The target is an ArnR1-like winged helix-turn-helix domain-containing protein from Candidatus Lokiarchaeota, possibly a single domain of it. Its site includes a loop from Y23 to K26, the helix just before that loop, strand residues R63 and Y73, and a helical face from E76 to K90.

Target sequence: MSYFFKLYRKKGVNETLDVLNNYKGKACKQSEFFQNLKDRESYLNSFFRVKDELLKYKLIAYRLDNDNEKVIYITEKGLELYNKIQEIEKIITEELSAK

The binder is an antibody Fv, starting from: VH: DVQLQESGPSLVKPSQTLSLTCSVTGDSITNGNWSWIRKFPGNRLEYMGFVFPSGKAYYNPSLKSRISITRDTSKNQYYLDLNSVTTEDTATYYCANGAGDYWGQGTLVTVSA VL: DIVLTQSPATLSVTPGNSVSLSCRASQSVRKNLHWYQQKSHESPRLLIKYASTLESGIPSRFSGSGSGTDFTLSINSVETEDFGMYFCQQDYQTPYTFGGGTKLEIK

In silico complex, binder last:
Amino acid sequence: MSYFFKLYRKKGVNETLDVLNNYKGKACKQSEFFQNLKDRESYLNSFFRVKDELLKYKLIAYRLDNDNEKVIYITEKGLELYNKIQEIEKIITEELSAK
Amino acid sequence: DVQLQESGPSLVKPSQTLSLTCSVTGDSITNGNWSWIRKFPGNRLEYMGFVFPSGKAYYNPSLKSRISITRDTSKNQYYLDLNSVTTEDTATYYCANGAGDYWGQGTLVTVSA
Amino acid sequence: DIVLTQSPATLSVTPGNSVSLSCRASQSVRKNLHWYQQKSHESPRLLIKYASTLESGIPSRFSGSGSGTDFTLSINSVETEDFGMYFCQQDYQTPYTFGGGTKLEIK
Repeated sequence: MSYFFKLYRKKGVNETLDVLNNYKGKACKQSEFFQNLKDRESYLNSFFRVKDELLKYKLIAYRLDNDNEKVIYITEKGLELYNKIQEIEKIITEELSAK
Repeated sequence: DVQLQESGPSLVKPSQTLSLTCSVTGDSITNGNWSWIRKFPGNRLEYMGFVFPSGKAYYNPSLKSRISITRDTSKNQYYLDLNSVTTEDTATYYCANGAGDYWGQGTLVTVSA
Repeated sequence: DIVLTQSPATLSVTPGNSVSLSCRASQSVRKNLHWYQQKSHESPRLLIKYASTLESGIPSRFSGSGSGTDFTLSINSVETEDFGMYFCQQDYQTPYTFGGGTKLEIK
């Protein structure tokens, strides 16, 4: 099984990148990130299951802000992957929106 | 308090490279994404690209063969290089943070013979 | 590329009246739609983020609504300092794009 399928079959992978893409600057405080995941029907456990893999493949990263709070952000590699997935999704759904 | 300031030449000849500097105070350029945006005559805005915390850049595909965005973290500065300019590159160039809540004042660059 | 179409191109209003500015995306940007104001000789100023969230320090007479493809910026009781250009901007999908702008001018 390809690295892509091993990774993306896990529910939290796409949801994490999708949530981060919805923030300006592609980053947010971890507390805000957790709240957003909770608002999306309890995806928090799904994130913790994939967090180490997302970090290992450098698709997300952490930094500290000026107040020493953790900020989670989508990396250049993560954004590239996310955009390519949107391109694939557009190909798959193109016939549905042809009207 | 975050401040951004563009600097560089105001006049560039066709076929040359346009080079601009954004100097940042009040935040580190390793904190988040940092962007270049330009406004053409006639009020059309174009998002040119941005640099990630890693130092790698995203470029608008319309500019990919001509654009380079780099940085120097020791000076807390990031740079725009736009190669092979034409009169169509005449615009006001802005630097801004990725969230878009801090912008430089803008610098008008005219491309003419 | 996601095209943002703003209408009207120019909107003339008497101070004290209310207005709505439209931004329509060529495909869904969900809530990744932001509004900027730019007055003459100034840099753009972020007004509304995420379609409807008012940026800190922006007067409450500004509001935003919409999701997907159709978005509205509303200004309740326009003040003289509100005249200038208004741009919508999407950051849902690269390349990030701006609308063509709406000029708000005194009637």

Binder residues are marked HC (heavy chain) or LC (light chain), and unmarked residues are the target's. Numbering is sequential along each chain. Every structure and binding outcome here comes from computation rather than experiment. Each trial modifies the best design so far, called the parent sequence.

Trial 1 combines HC A99E, LC R30N and LC Y50W: predicted binding is sharply down against the parent sequence. No reliable complex emerges. In the parent, HC A99 and LC Y50 both lie against K24 and hydrogen-bond to it, while LC R30 forms a salt bridge with D18. Asparagine lacks the charge for that bridge and tryptophan is bulkier than tyrosine, but their effects cannot be separated.

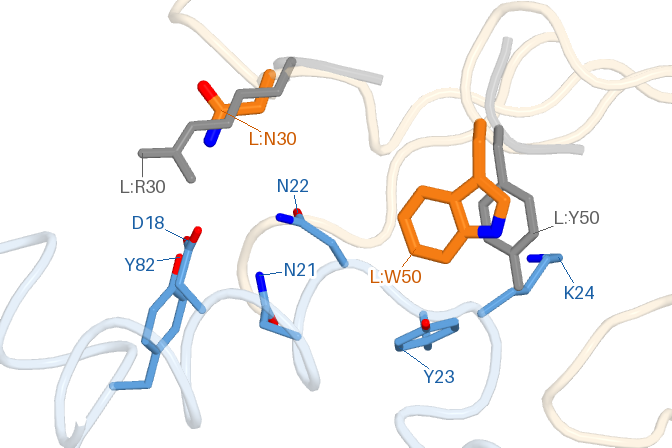
LC Y50W and LC R30N near D18, Y23 and K24, with old side chains gray, new ones orange and target residues blue. Dashes in these pictures mark polar contacts in a single prediction; the text goes by what most predictions agree on, which may be fewer bonds.

Trial 2 assesses HC P53L with LC T94S; the binder is predicted to underperform badly, and its placement is uncertain. HC P53 rests on Y73, and LC T94 hydrogen-bonds to N83. Serine keeps the hydroxyl, so losing proline's rigidity is a plausible, though unproven, cause.

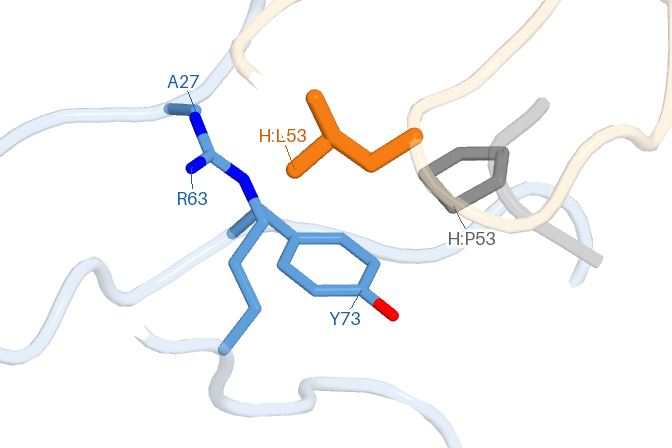
HC P53L near R63 and Y73.

Trial 3 sets HC I29V with LC Y92F against the parent sequence, and modelled binding is superior. Neither residue at HC 29 steadily touches the target. LC F92 keeps the backbone hydrogen bond to N21 and now lies against Q86, while LC Q93 gains a bond to the N83 backbone. Dropping the hydroxyl may let the ring settle against the helix. Both changes carry forward.

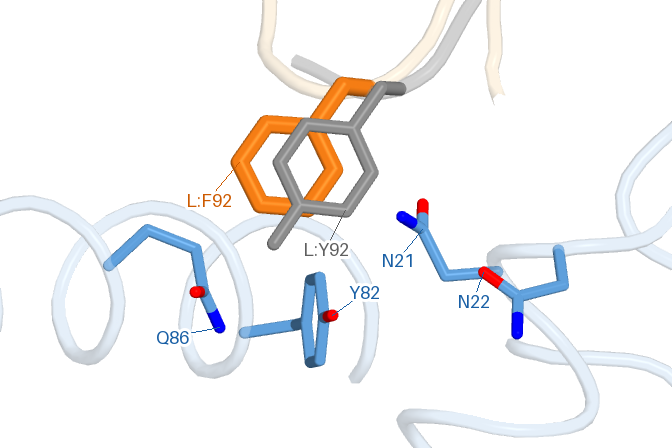
LC Y92F near N21, Y82 and Q86.

With HC F52H and LC Y50Q in trial 4, predicted binding falls steeply. HC F52 spans T75, E76 and L79, whereas the smaller, more polar histidine meets only E76. LC Q50 gives up tyrosine's contacts with Y23 and K24 and bonds to the N22 backbone instead. New polar contacts seem a poor trade for broad aromatic packing.

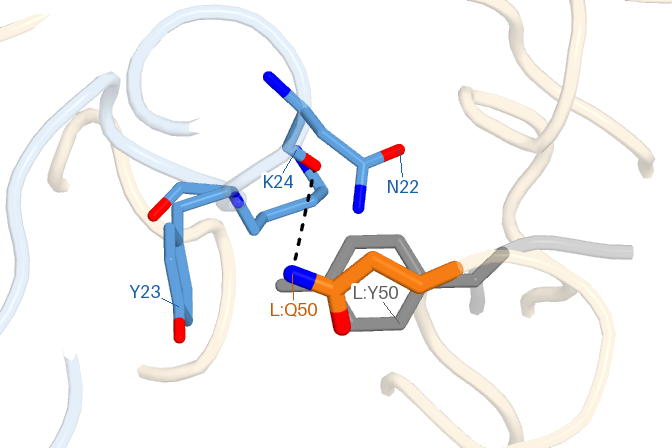
LC Y50Q near N22, Y23 and K24.

Trial 5 assesses HC N31L with HC F50I; the binder is expected to do much worse, and no dependable pose is found. Leucine cannot make the hydrogen bond from HC N31 to N66, and isoleucine may not reach L79 as HC F50 does. Either could matter.

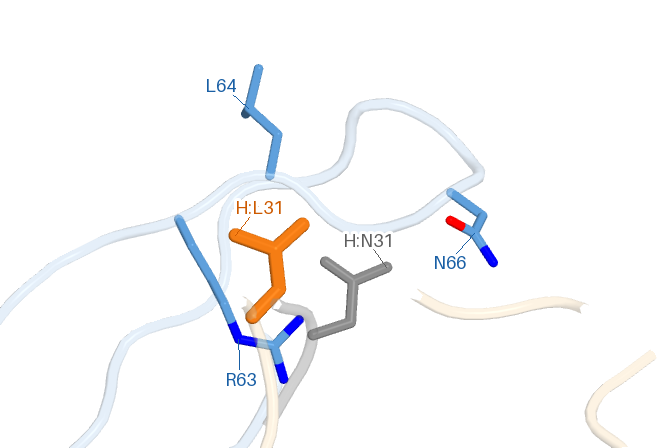
HC N31L near R63, L64 and N66.

In trial 6, HC D27Q with HC A99W gives far inferior computed binding. HC Q27 loses aspartate's hydrogen bond to N66 and only grazes it. HC W99 still lies against K24 but loses the backbone hydrogen bond, perhaps because its large ring displaces the loop.

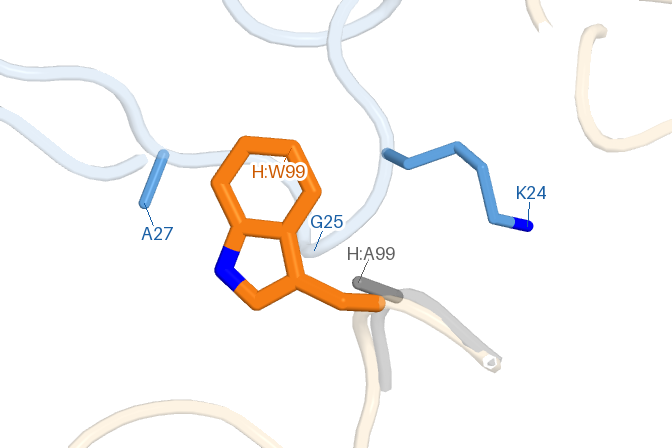
HC A99W near K24, G25 and A27.

Trial 7 brings HC N33D and LC F92Y: predicted binding drops heavily, with no trustworthy pose. Tyrosine at LC 92 is compatible with the starting complex, so suspicion falls on HC D33. The parent's asparagine hydrogen-bonds to the G25 backbone, and aspartate cannot take over if that bond requires a donor.

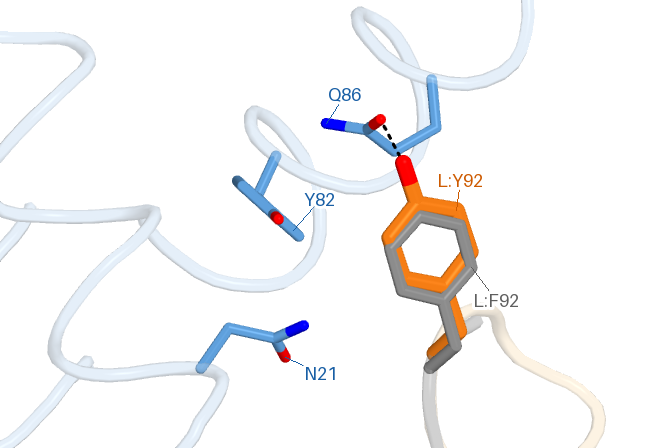
LC F92Y near N21, Y82 and Q86.

Trial 8 assesses HC D27L with LC Q93L; the binder is predicted to outperform the parent sequence. HC L27 gives up the bond to N66, which therefore looks dispensable. LC L93 loses glutamine's bond to the N83 backbone but packs against both N83 and Q86. LC F92 now reaches Y82, as does a hydrogen bond from LC R30. A closer fit along this helix may explain the gain, and both changes are kept.

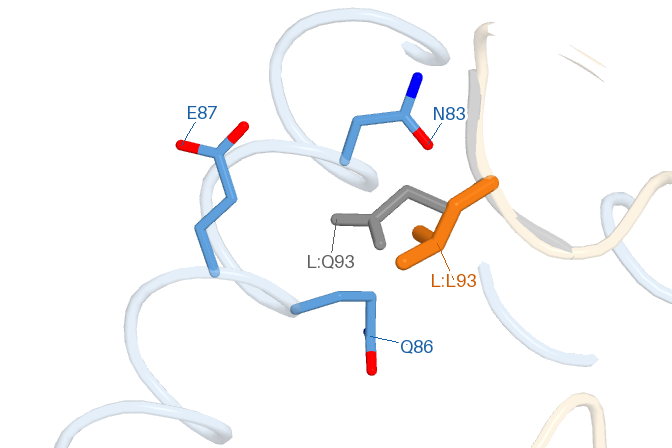
LC Q93L near N83, Q86 and E87.

In trial 9, the variant with LC F92M and LC Y96H proves inferior in the model. Methionine retains the backbone bond to N21 but loses the ring's packing on Y82 and Q86. Histidine scarcely reaches K26, which LC Y96 lies against. Backbone bonding apparently needs side-chain packing to support it.

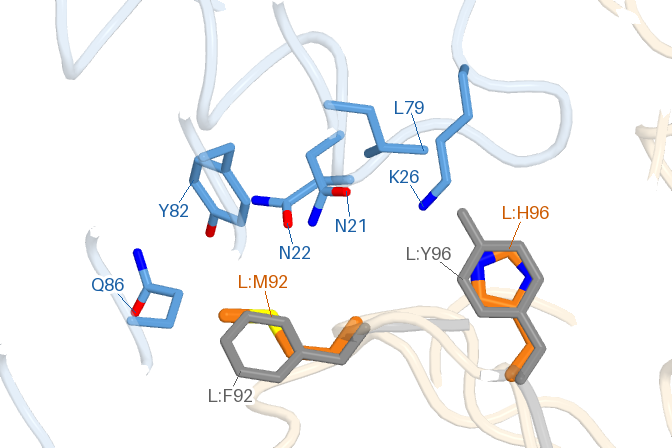
LC F92M and LC Y96H near N21, K26, Y82 and Q86.

With HC A99K, HC G100L and LC L93H in trial 10, predicted binding goes up. HC K99 keeps alanine's backbone bond and packing with K24 despite the like charge, and HC L100, like glycine, only brushes K24. LC H93 leaves Q86 but packs on N83 and E87, hydrogen-bonding to the N83 backbone and to E87. Its polar ring suits this polar surface and is a likely contributor, though not an isolated one. All three changes join the parent sequence.

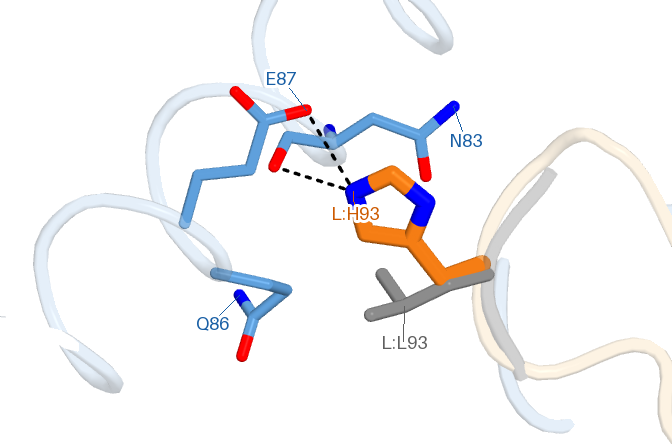
LC L93H near N83, Q86 and E87.

Trial 11 assesses LC H34Y with LC H93S; the binder is expected to underperform. LC Y34 lies against K24 as histidine does, although LC K49 loses contact there. LC S93 hardly touches N83 and forfeits both hydrogen bonds. Glutamine, leucine and histidine all pack on this helix, so serine is probably too short.

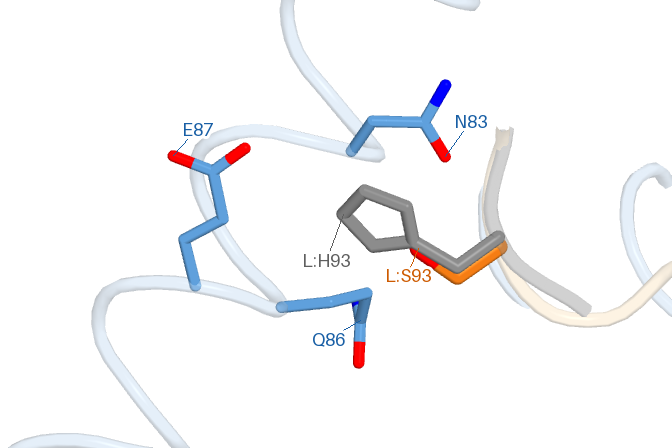
LC H93S near N83, Q86 and E87.

Trial 12 compares HC G32S plus HC K99H with the parent sequence, and modelled binding is much weaker. HC H99 keeps lysine's contacts and adds a bond to the K24 backbone and packing on G25. HC S32, like glycine, just skims R63, but neighboring HC N31, by now bonded to R63, switches from its side chain to its backbone for that bond. These contacts do not explain so large a loss.

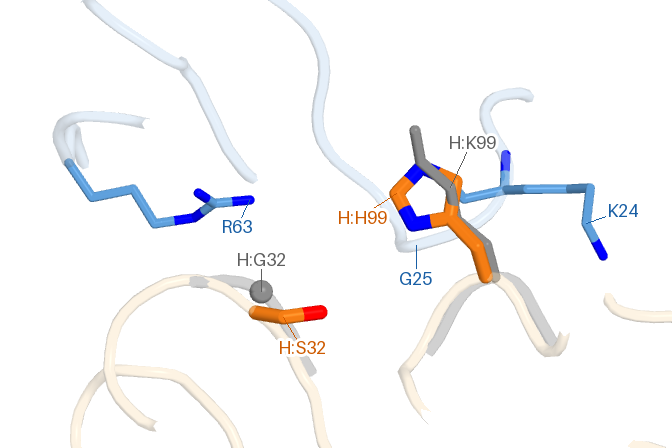
HC K99H and HC G32S near K24, G25 and R63.

Trial 13 makes HC A57V, HC K99Y and LC D91Y: predicted binding is far lower, and the complex cannot be modelled reliably. HC A57 has little contact with E76 to lose. Tyrosine at LC 91, however, removes the charge that pairs with K26, and another ring at HC 99 may crowd K24.

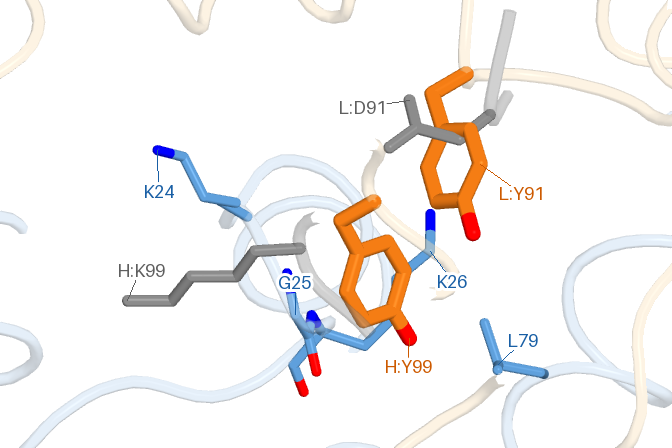
HC K99Y and LC D91Y near K24, G25 and K26.

Trial 14 assesses HC G32Y with HC F52Y; the binder is predicted to fall well short, again without a credible pose. Tyrosine adds great bulk where HC G32 skirts R63, and a hydroxyl where HC F52 fits against T75, E76 and L79. Either site may lack the room.

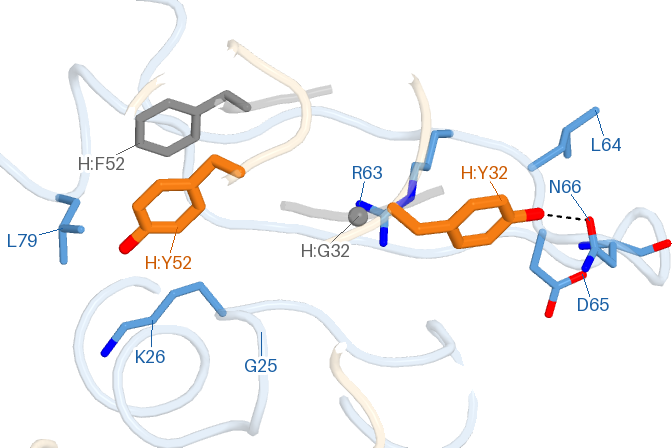
HC F52Y and HC G32Y near R63, N66 and L79.

In trial 15, the variant carrying HC P53S, HC G98L and LC Y50M is greatly inferior in computed binding. HC S53 leaves Y73 and only grazes R63, while LC M50 abandons Y23 and K24 for N22, much as glutamine does. HC L98 packs on G25 and K26 where glycine barely reaches G25, but this seemingly cannot offset the lost ring contacts.

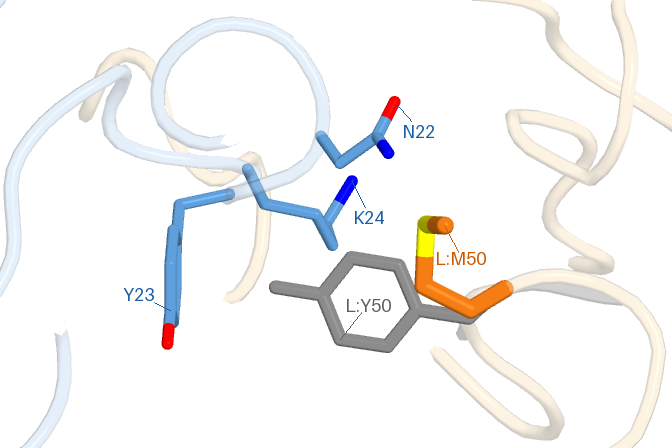
LC Y50M near N22, Y23 and K24.

With HC G32T and HC N33G in trial 16, predicted binding is down. HC T32 still only brushes R63, HC N31 loses its bond to R63, and HC G33 has no side chain to bond to G25. Every replacement tried at HC 32 or HC 33 accompanies a loss, suggesting that this loop needs both glycine's compactness and asparagine's amide.

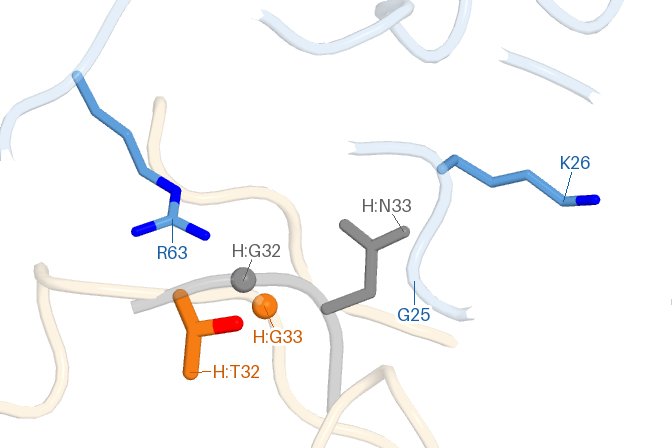
HC N33G and HC G32T near G25, K26 and R63.

The best design is that of trial 10, with a confidently modelled interface and much better predicted binding than the start. It carries HC D27L, HC I29V, HC A99K, HC G100L, LC Y92F and LC Q93H.

Its sequence: VH: DVQLQESGPSLVKPSQTLSLTCSVTGLSVTNGNWSWIRKFPGNRLEYMGFVFPSGKAYYNPSLKSRISITRDTSKNQYYLDLNSVTTEDTATYYCANGKLDYWGQGTLVTVSA VL: DIVLTQSPATLSVTPGNSVSLSCRASQSVRKNLHWYQQKSHESPRLLIKYASTLESGIPSRFSGSGSGTDFTLSINSVETEDFGMYFCQQDFHTPYTFGGGTKLEIK

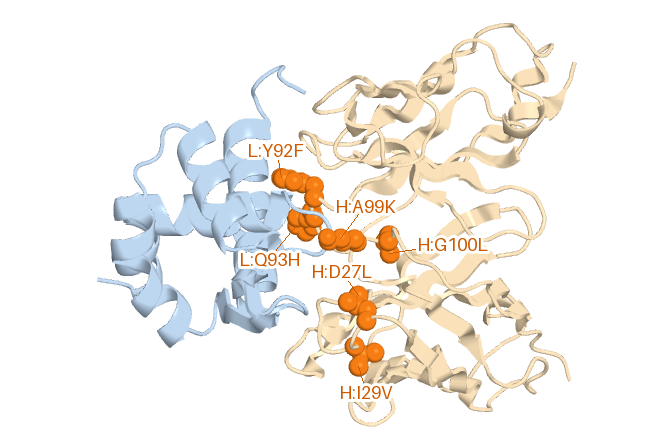
The whole final complex, with the target pale blue, the binder pale orange and side chains that differ from the start as orange spheres.

The predictions favor a binder that encloses the K24 loop, with tyrosine at LC 50, alanine or lysine at HC 99, an amide at HC 33 for G25, and aspartate at LC 91 and tyrosine at LC 96 for K26. Along the helical face they favor phenylalanine at HC 52 and LC 92, and a side chain at LC 93 long enough to pack, with histidine also bonding to E87. Around the edges, they support keeping LC R30 for D18, HC P53 for Y73, and HC N31 with HC G32 beside R63.

They disfavor rings or glutamate at HC 99, any side chain tried at HC 32, serine at LC 93, and giving up established aromatic packing. Because the changes all come in groups, each of these preferences is an inference.